# Mutating a minibinder against a bacterial phasin domain-containing protein

The target was a bacterial phasin domain-containing protein: MSIDISKVFKDMANIAGQSLQGEGVELGDEFRSALERNKASIAELVEARTFGDINQEDFDVEIAREKEVLQAELIGLEIAGKAAVQKAVNSAMNVLSSAVSAAL

The starting minibinder was: SPAEEQLFREYIVMFEGQLEAAERIIARVLRRGSLTPSERIALRVLLGALGRLDPVLLRYQRKPRVTDPEADALFGSYERLKVDAAAVRERFQ

The predicted pose of the binder on its target:
């Protein structure tokens, strides 16, 4: 099974950007940049999970770590509040989780 | 206050040192450790995460003012990565 990881990342960026525009904040470009920096690690984790190199429990732990780093990168930019960043990151990570579930 | 800002900057320098030390340990384990595929993936991903946090810390060190929510988010991220680094040391020393 394979996942179109480029499409997944585009979908993640889009849903997060829509969430943040609803808050009246133009955070989308910085969110996309931070996501691009995380992309290689997330893609490696997705590949490892789909090939069975790691189980679901290990995948969830690693994804939670990536989520924490992404939040730290974005909160440090001072262009949106912590709650708005967390909401956007959660929305993006839900897109990722759904795509991985569907591919399994 | 100026005193509080100085203490925060000193704390950030300590963070950078601790992250750099963890990065060195993980890199050494990746080069020399006998690792399962899953352990290698986890360490590679963690090393990448620590490296991405480095410029965030540098940005905070340079800021004239950091808000309490920003400091809290940074400290939360550090505490999680510190726990992860300690777990790596326990397993691979």
């Amino acid at each position: 099974m394979s996942i179109d990881i480029s499409k997944v990342f585009k979908d993640m960026a889009n849903i997060a950007g829509q969430s943040l525009q609803g808050e009246g904040v133009e955070l989308g470009d910085e969110f996309r940049s931070a996501l691009e920096r995380n992309k290689a690690s997330i893609a490696e984790l997705v590949e490892a999970r789909t090939f069975g190199d790691i189980n679901q429990e290990d995948f969830d732990v690693e994804i939670a770590r990536e989520k924490e780093v992404l939040q730290a990168e974005l909160i440090g930019l001072e262009i949106a509040g912590k709650a708005a960043v967390q909401k956007a990151v959660n929305s993006a990570m839900n897109v990722l989780s759904s795509a991985v579930s569907a591919a399994l | 206050s100026p005193a509080e800002e100085q203490l925060f900057r000193e704390y950030i320098v300590m963070f950078e040192g601790q992250l750099e030390a963890a990065e060195r340990i993980i890199a050494r384990v990746l080069r020399r450790g006998s690792l399962t595929p899953s352990e290698r993936i986890a360490l590679r991903v963690l090393l990448g995460a620590l490296g991405r946090l480095d410029p965030v810390l540098l940005r905070y060190q340079r800021k004239p003012r950091v808000t309490d929510p920003e400091a809290d988010a940074l400290f939360g991220s550090y505490e999680r990565l510190k726990v992860d680094a300690a777990a790596v040391r326990e397993r691979f020393q």

All structures and binding effects here were predicted rather than measured, so experiments might show something different.

1. The first variant put tyrosine in place of the binder's Ile41, aspartate in place of Arg52 and valine in place of Pro69. Ile41 had touched target Glu44 and Ala48, while Arg52 hydrogen-bonded to target Asn38 and Ser41 and formed a salt bridge with Glu66. Pro69 had no steady partner. This variant was predicted to greatly underperform the start, which remained the working design. No reliable pose emerged; aspartate may have repelled target Glu66.

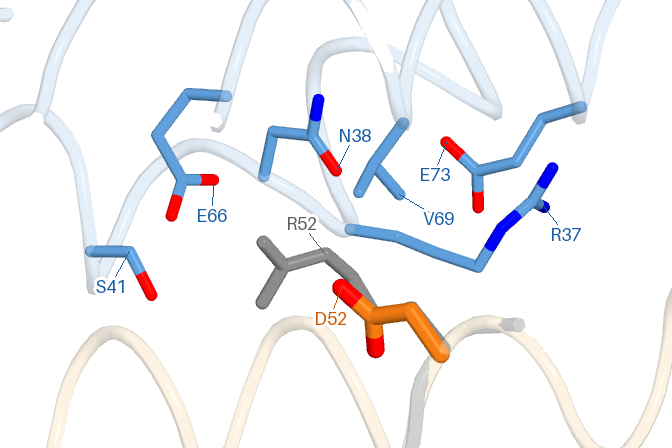
Aspartate (orange) in place of Arg52 (gray), overlaid on the earlier pose near target Ser41 and Glu66 (blue). The close-ups each come from a single predicted structure, whose polar contacts are dashed; the discussion ignores those that don't recur across predictions.

2. Next came asparagine in place of both Ala42 and Glu70, and isoleucine in place of Arg59. Ala42 had grazed target Glu62 and Arg65, Glu70 lay against target Glu78, and Arg59 hydrogen-bonded to the target backbone at Glu73. Relative to the working design, these mutations made a poorer predicted binder. Its placement was uncertain, though losing the hydrogen bond may have contributed.

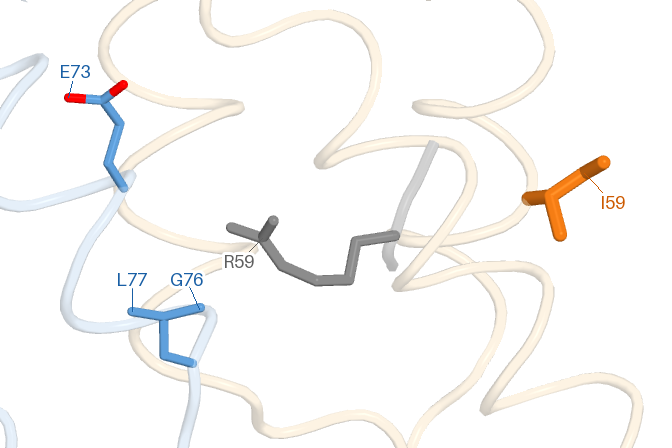
Isoleucine in place of Arg59, overlaid on the earlier pose near target Glu73, Gly76 and Leu77.

3. Phenylalanine went in place of Tyr11, a first-helix residue without steady target contact. In the computational screen, this was predicted to weaken binding. No dependable pose resulted, and the contacts did not explain the loss.

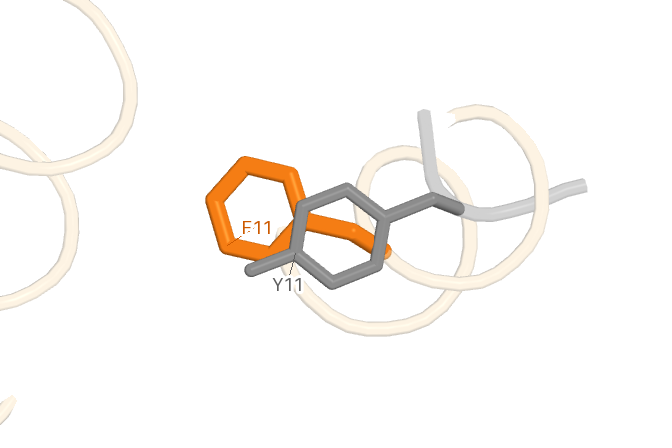
Phenylalanine in place of Tyr11, with no target residue close enough to draw.

4. Arginine went in place of Ala42, which had only brushed target Glu62 and Arg65 from the binder's second helix. This variant far outperformed the working design in predicted binding and replaced it. Arg42 formed salt bridges with target Asp58 and Glu62, probably because its long, positive side chain reached acids that alanine could not. Elsewhere, binder Asp72 paired with target Lys82, and binder Lys63 hydrogen-bonded to the target backbone at Gly76.

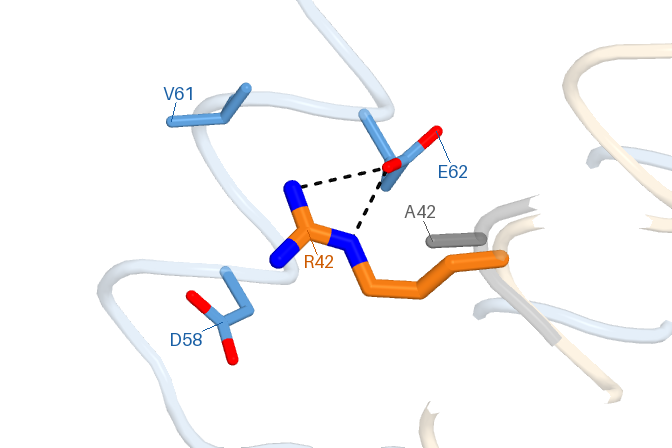
Arginine in place of Ala42, near target Asp58, Val61 and Glu62.

5. Lysine in place of Arg42, the partner of target Asp58 and Glu62, made a roughly equivalent predicted binder, and arginine stayed. Lysine touched both acids but formed a salt bridge only with Asp58, suggesting that a long, positive side chain mattered more than the exact pairing.

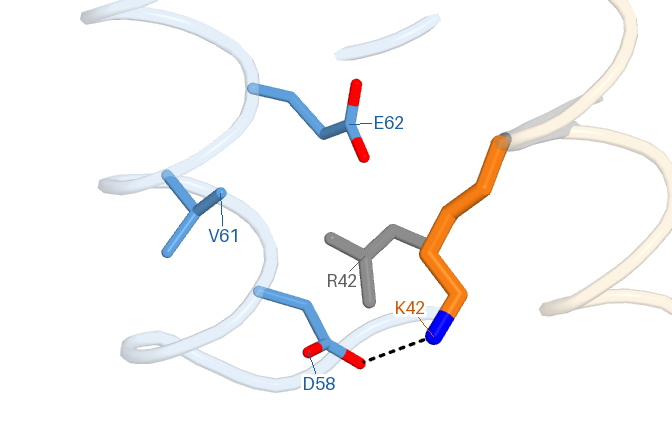
Lysine in place of Arg42, near target Asp58, Val61 and Glu62.

6. This variant had lysine in place of both Ile41 and Val56, alanine in place of Arg42 and glutamine in place of Arg44. Ile41 had touched target Glu44 and Ala48, Val56 met target Glu73, and the arginines paired with target Asp58, Glu62 and Glu44. The combination was predicted to weaken binding greatly. It gave no reliable pose, plausibly because both arginines' salt bridges were removed.

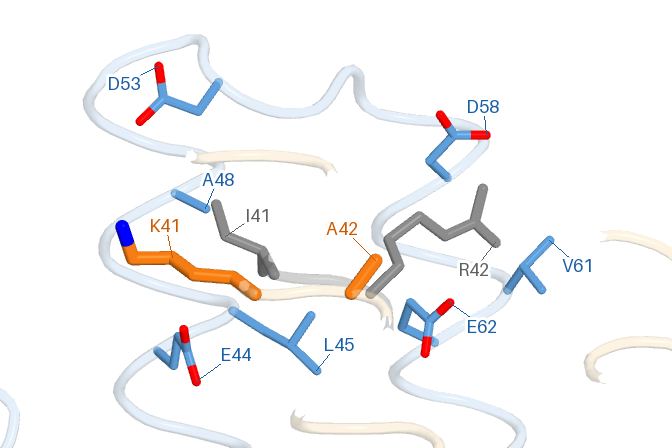
Lysine in place of Ile41 and alanine in place of Arg42, overlaid on the earlier pose near target Ala48 and Asp58.

7. Lysine again went in place of Ile41 and Val56, and alanine in place of Arg42, but Arg44, the partner of target Glu44, was retained. The variant was predicted to fall far short of the working design. Its pose was also uncertain, so keeping Arg44 could not offset the other mutations.

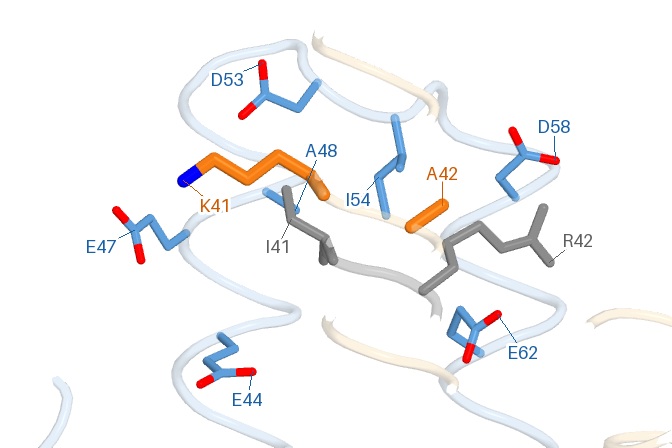
Lysine in place of Ile41 and alanine in place of Arg42, near target Glu44, Asp58 and Glu62.

8. Tryptophan went in place of Ile41, tyrosine in place of Arg42 and glutamine in place of Glu70, whose target neighbors had included Ala48, Asp58 and Glu78, respectively. Together they made a far poorer predicted binder, with no trustworthy pose. Tyrosine lacks arginine's charge, and the bulky rings may have fitted badly.

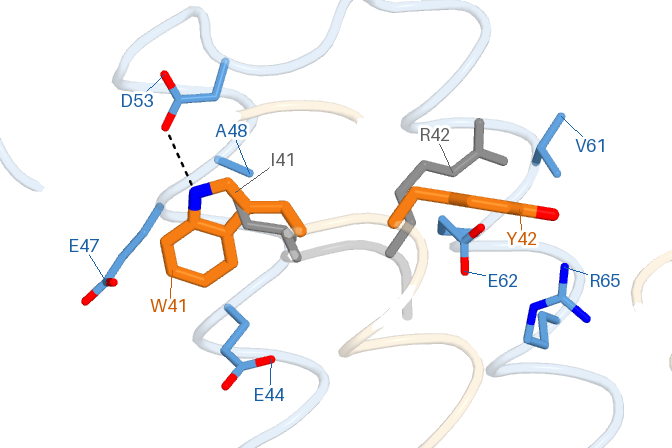
Tryptophan in place of Ile41 and tyrosine in place of Arg42, near target Ala48 and Glu62.

9. Next were arginine in place of both Ile41 and Ser77, lysine in place of Arg44 and phenylalanine in place of Leu46. On the target, the old residues had met Ala48, the Glu68 backbone, Glu44 and Arg65, respectively. Binding was predicted to weaken sharply. The binder could not be placed reliably, perhaps because larger side chains crowded the interface.

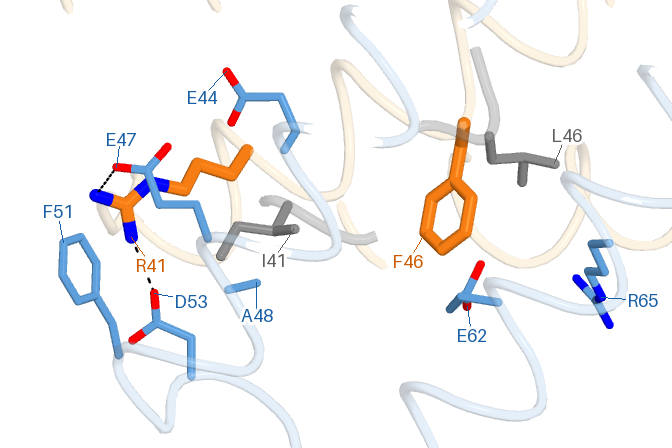
Arginine in place of Ile41 and phenylalanine in place of Leu46, near target Ala48 and Arg65.

10. This variant combined lysine in place of Ile41, glutamine in place of Arg44, alanine in place of Pro69 and arginine in place of Ser77. The first two had contacted target Glu44, Pro69 grazed target Ile75 and Lys82, and Ser77 bonded to the target's Glu68 backbone. It greatly underperformed the working design in predicted binding. The pose changed, with Lys41 reaching target Glu68 and Arg77 pairing with target Glu44, Glu47 and Asp53. The new charges may have favored a competing arrangement.

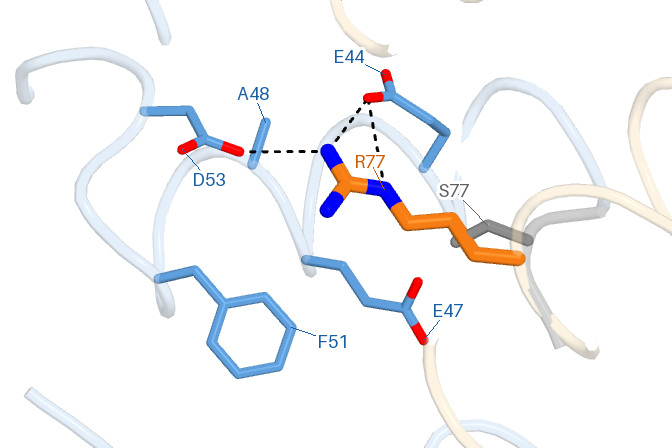
Arginine in place of Ser77, near target Glu44, Glu47 and Asp53, with the old binder overlaid on the new pose.

11. Glutamine went in place of Arg42, phenylalanine in place of Tyr60, glutamate in place of Lys63 and asparagine in place of Glu70. Arg42 had paired with target Asp58 and Glu62, Tyr60 brushed target Gly76, and the others met target Glu78. The result was a poorer predicted binder. Gln42 still touched both acids without salt bridges, and Glu63 had no steady partner, so lost charge pairing probably outweighed closer packing by Phe60.

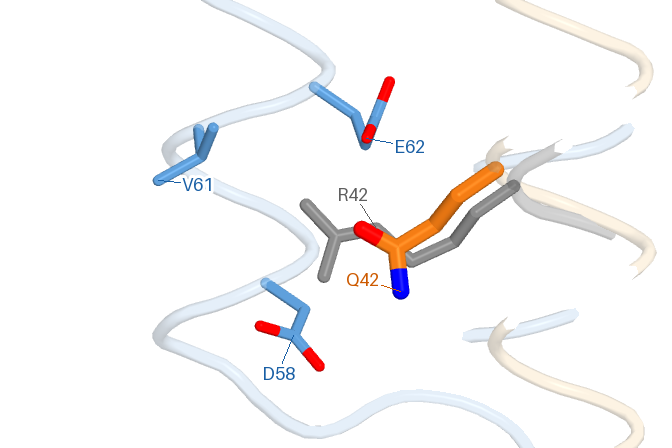
Glutamine in place of Arg42, near target Asp58, Val61 and Glu62.

12. Glutamine in place of Glu70, which had sat against the like-charged target Glu78, was predicted to leave binding about unchanged and was not kept. Gln70 still touched that residue. Any relief from repulsion was apparently small, or offset by contacts lost elsewhere.

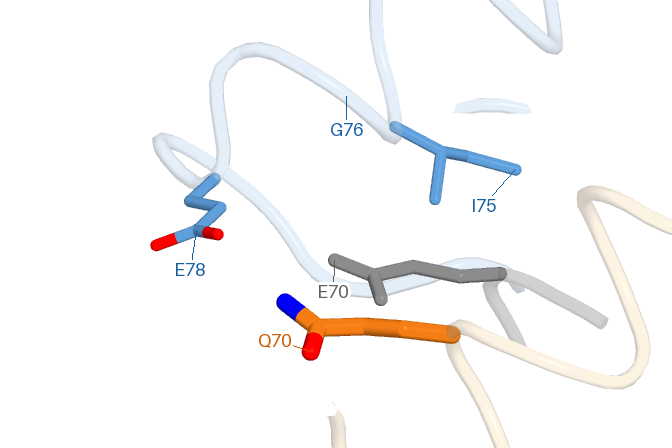
Glutamine in place of Glu70, near target Ile75, Gly76 and Glu78.

13. Next came phenylalanine in place of Tyr11, histidine in place of Arg59 and arginine in place of Val83. Only Arg59 had touched the target, lightly, at Glu73, Gly76 and Leu77. This variant was predicted to outperform the working design and succeeded it. The pose shifted and the binder's first helix engaged: Phe11 met target Ala72, Leu7 met target Ile75, and Glu10 paired with target Lys82. His59 only skimmed the target, and Arg83 made no steady contact. Since Phe11 alone had fared worse, its effect probably depended on the accompanying mutations.

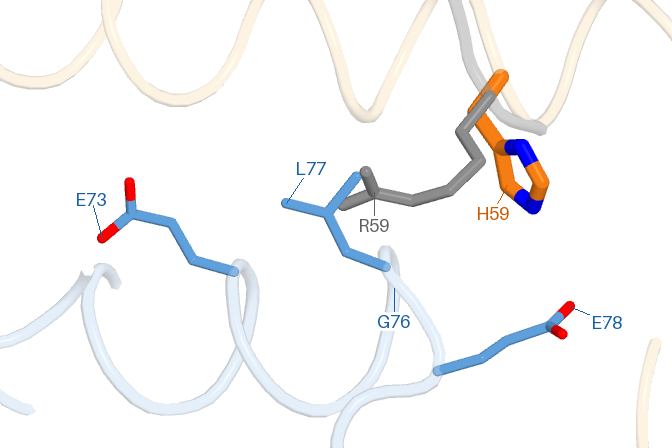
Histidine in place of Arg59, near target Glu73, Gly76, Leu77 and Glu78.

14. Glutamine went in place of Met14, alanine in place of Gln18, leucine in place of Gln61 and arginine in place of Glu70. Met14 had rested on target Glu68 and Gln18 on target Arg65; the others lacked steady partners. These mutations made a better predicted binder, and all were carried forward. Gln14 kept its neighbor, Ala18 nearly lost contact, Leu61 and Arg70 stayed unengaged, and binder Pro37 reached target Asp53. Polar glutamine may suit an acidic neighbor, but the contacts did not clearly explain the gain.

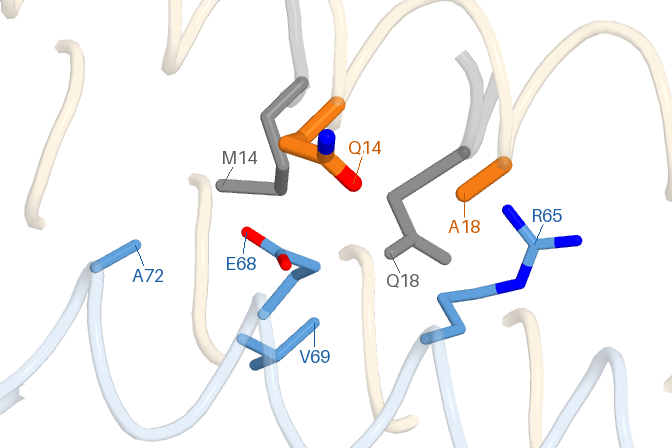
Glutamine in place of Met14 and alanine in place of Gln18, near target Arg65 and Glu68.

15. This variant had valine in place of Ala21, phenylalanine in place of Arg52 and leucine in place of Lys63. Ala21 had grazed target Arg65, while Arg52 and Lys63 formed salt bridges with target Glu66 and Glu78, respectively. Binding was predicted to weaken greatly. No reliable pose remained, plausibly because nonpolar side chains could not satisfy those acids.

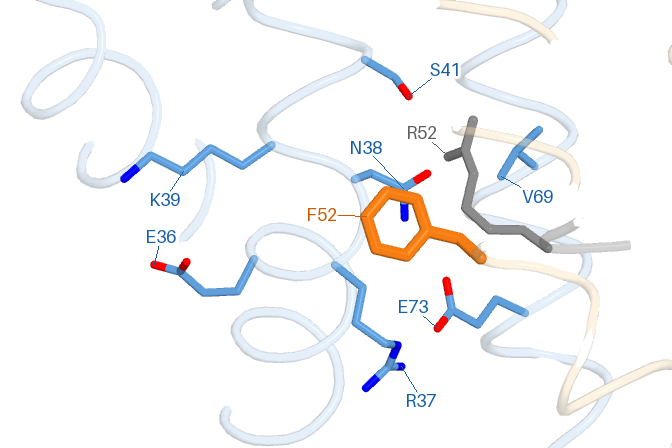
Phenylalanine in place of Arg52, near target Arg37, Asn38 and Ser41.

16. Methionine went in place of Leu7, alanine in place of Gly17 and phenylalanine in place of Leu46. Leu7 had rested on target Ile75, and Leu46 on target Arg65, which Gly17 brushed. The variant fell far below the working design in predicted binding. Met7 met target Glu78 instead, Phe46 kept its neighbor, and contacts with target Asp53, Ile54 and Glu68 were lost. Added bulk may have unseated the helices.

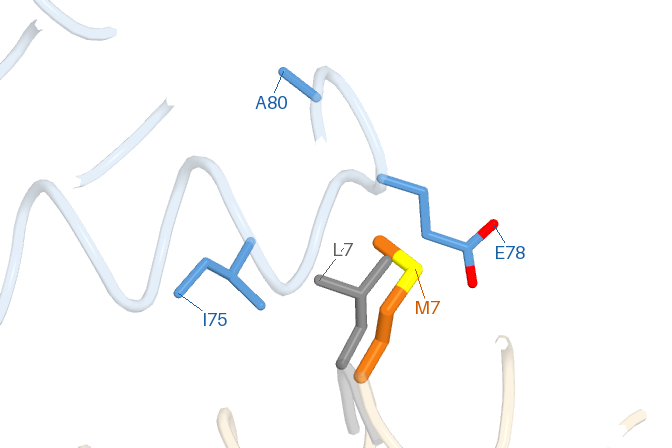
Methionine in place of Leu7, near target Ile75 and Glu78, with the old binder overlaid on the new pose.

17. Histidine in place of Gln14, which had lain against target Glu68, made a roughly equivalent predicted binder, and glutamine stayed. Histidine preserved that contact, suggesting that either polar side chain fitted.

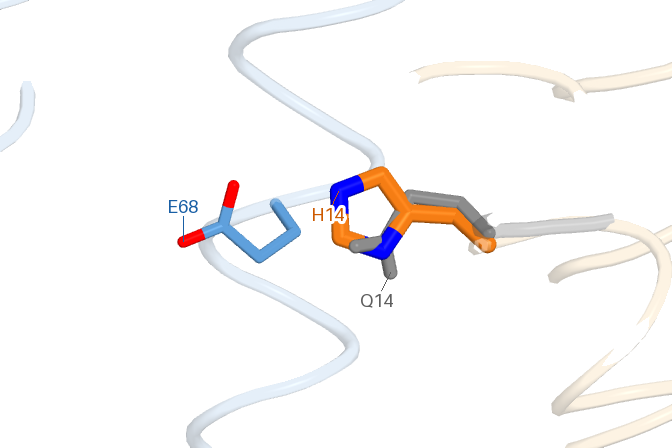
Histidine in place of Gln14, near target Glu68.

The best design overall was variant 14, predicted to bind far better than the start, with a confidently modelled interface: SPAEEQLFREFIVQFEGALEAAERIIARVLRRGSLTPSERIRLRVLLGALGRLDPVLLHYLRKPRVTDPRADALFGSYERLKRDAAAVRERFQ

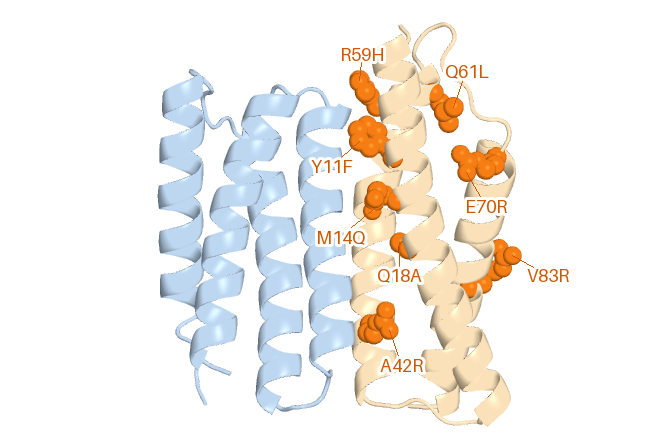
The final complex, with the target pale blue, the binder pale orange and side chains differing from the start as orange spheres.

The predictions favored a binder that meets this target's acids with long, positive side chains. The clearest case was binder position 42, where arginine or lysine faced target Asp58 and Glu62. Binder Arg44, Arg52 and Lys63 paired with target Glu44, Glu66 and Glu78, respectively, though none was mutated alone. Aliphatic residues supplied much of the packing: binder Ile41 on target Ala48, Val45 on target Leu45, Leu46 on target Arg65, Ala49 and Leu53 on target Val69, and Leu7 on target Ile75. Glutamine or histidine suited binder position 14. Judging from combined mutations, the predictions favored preserving the salt bridges and avoiding aromatic or charged residues at binder position 41, phenylalanine at 46 and arginine at 77.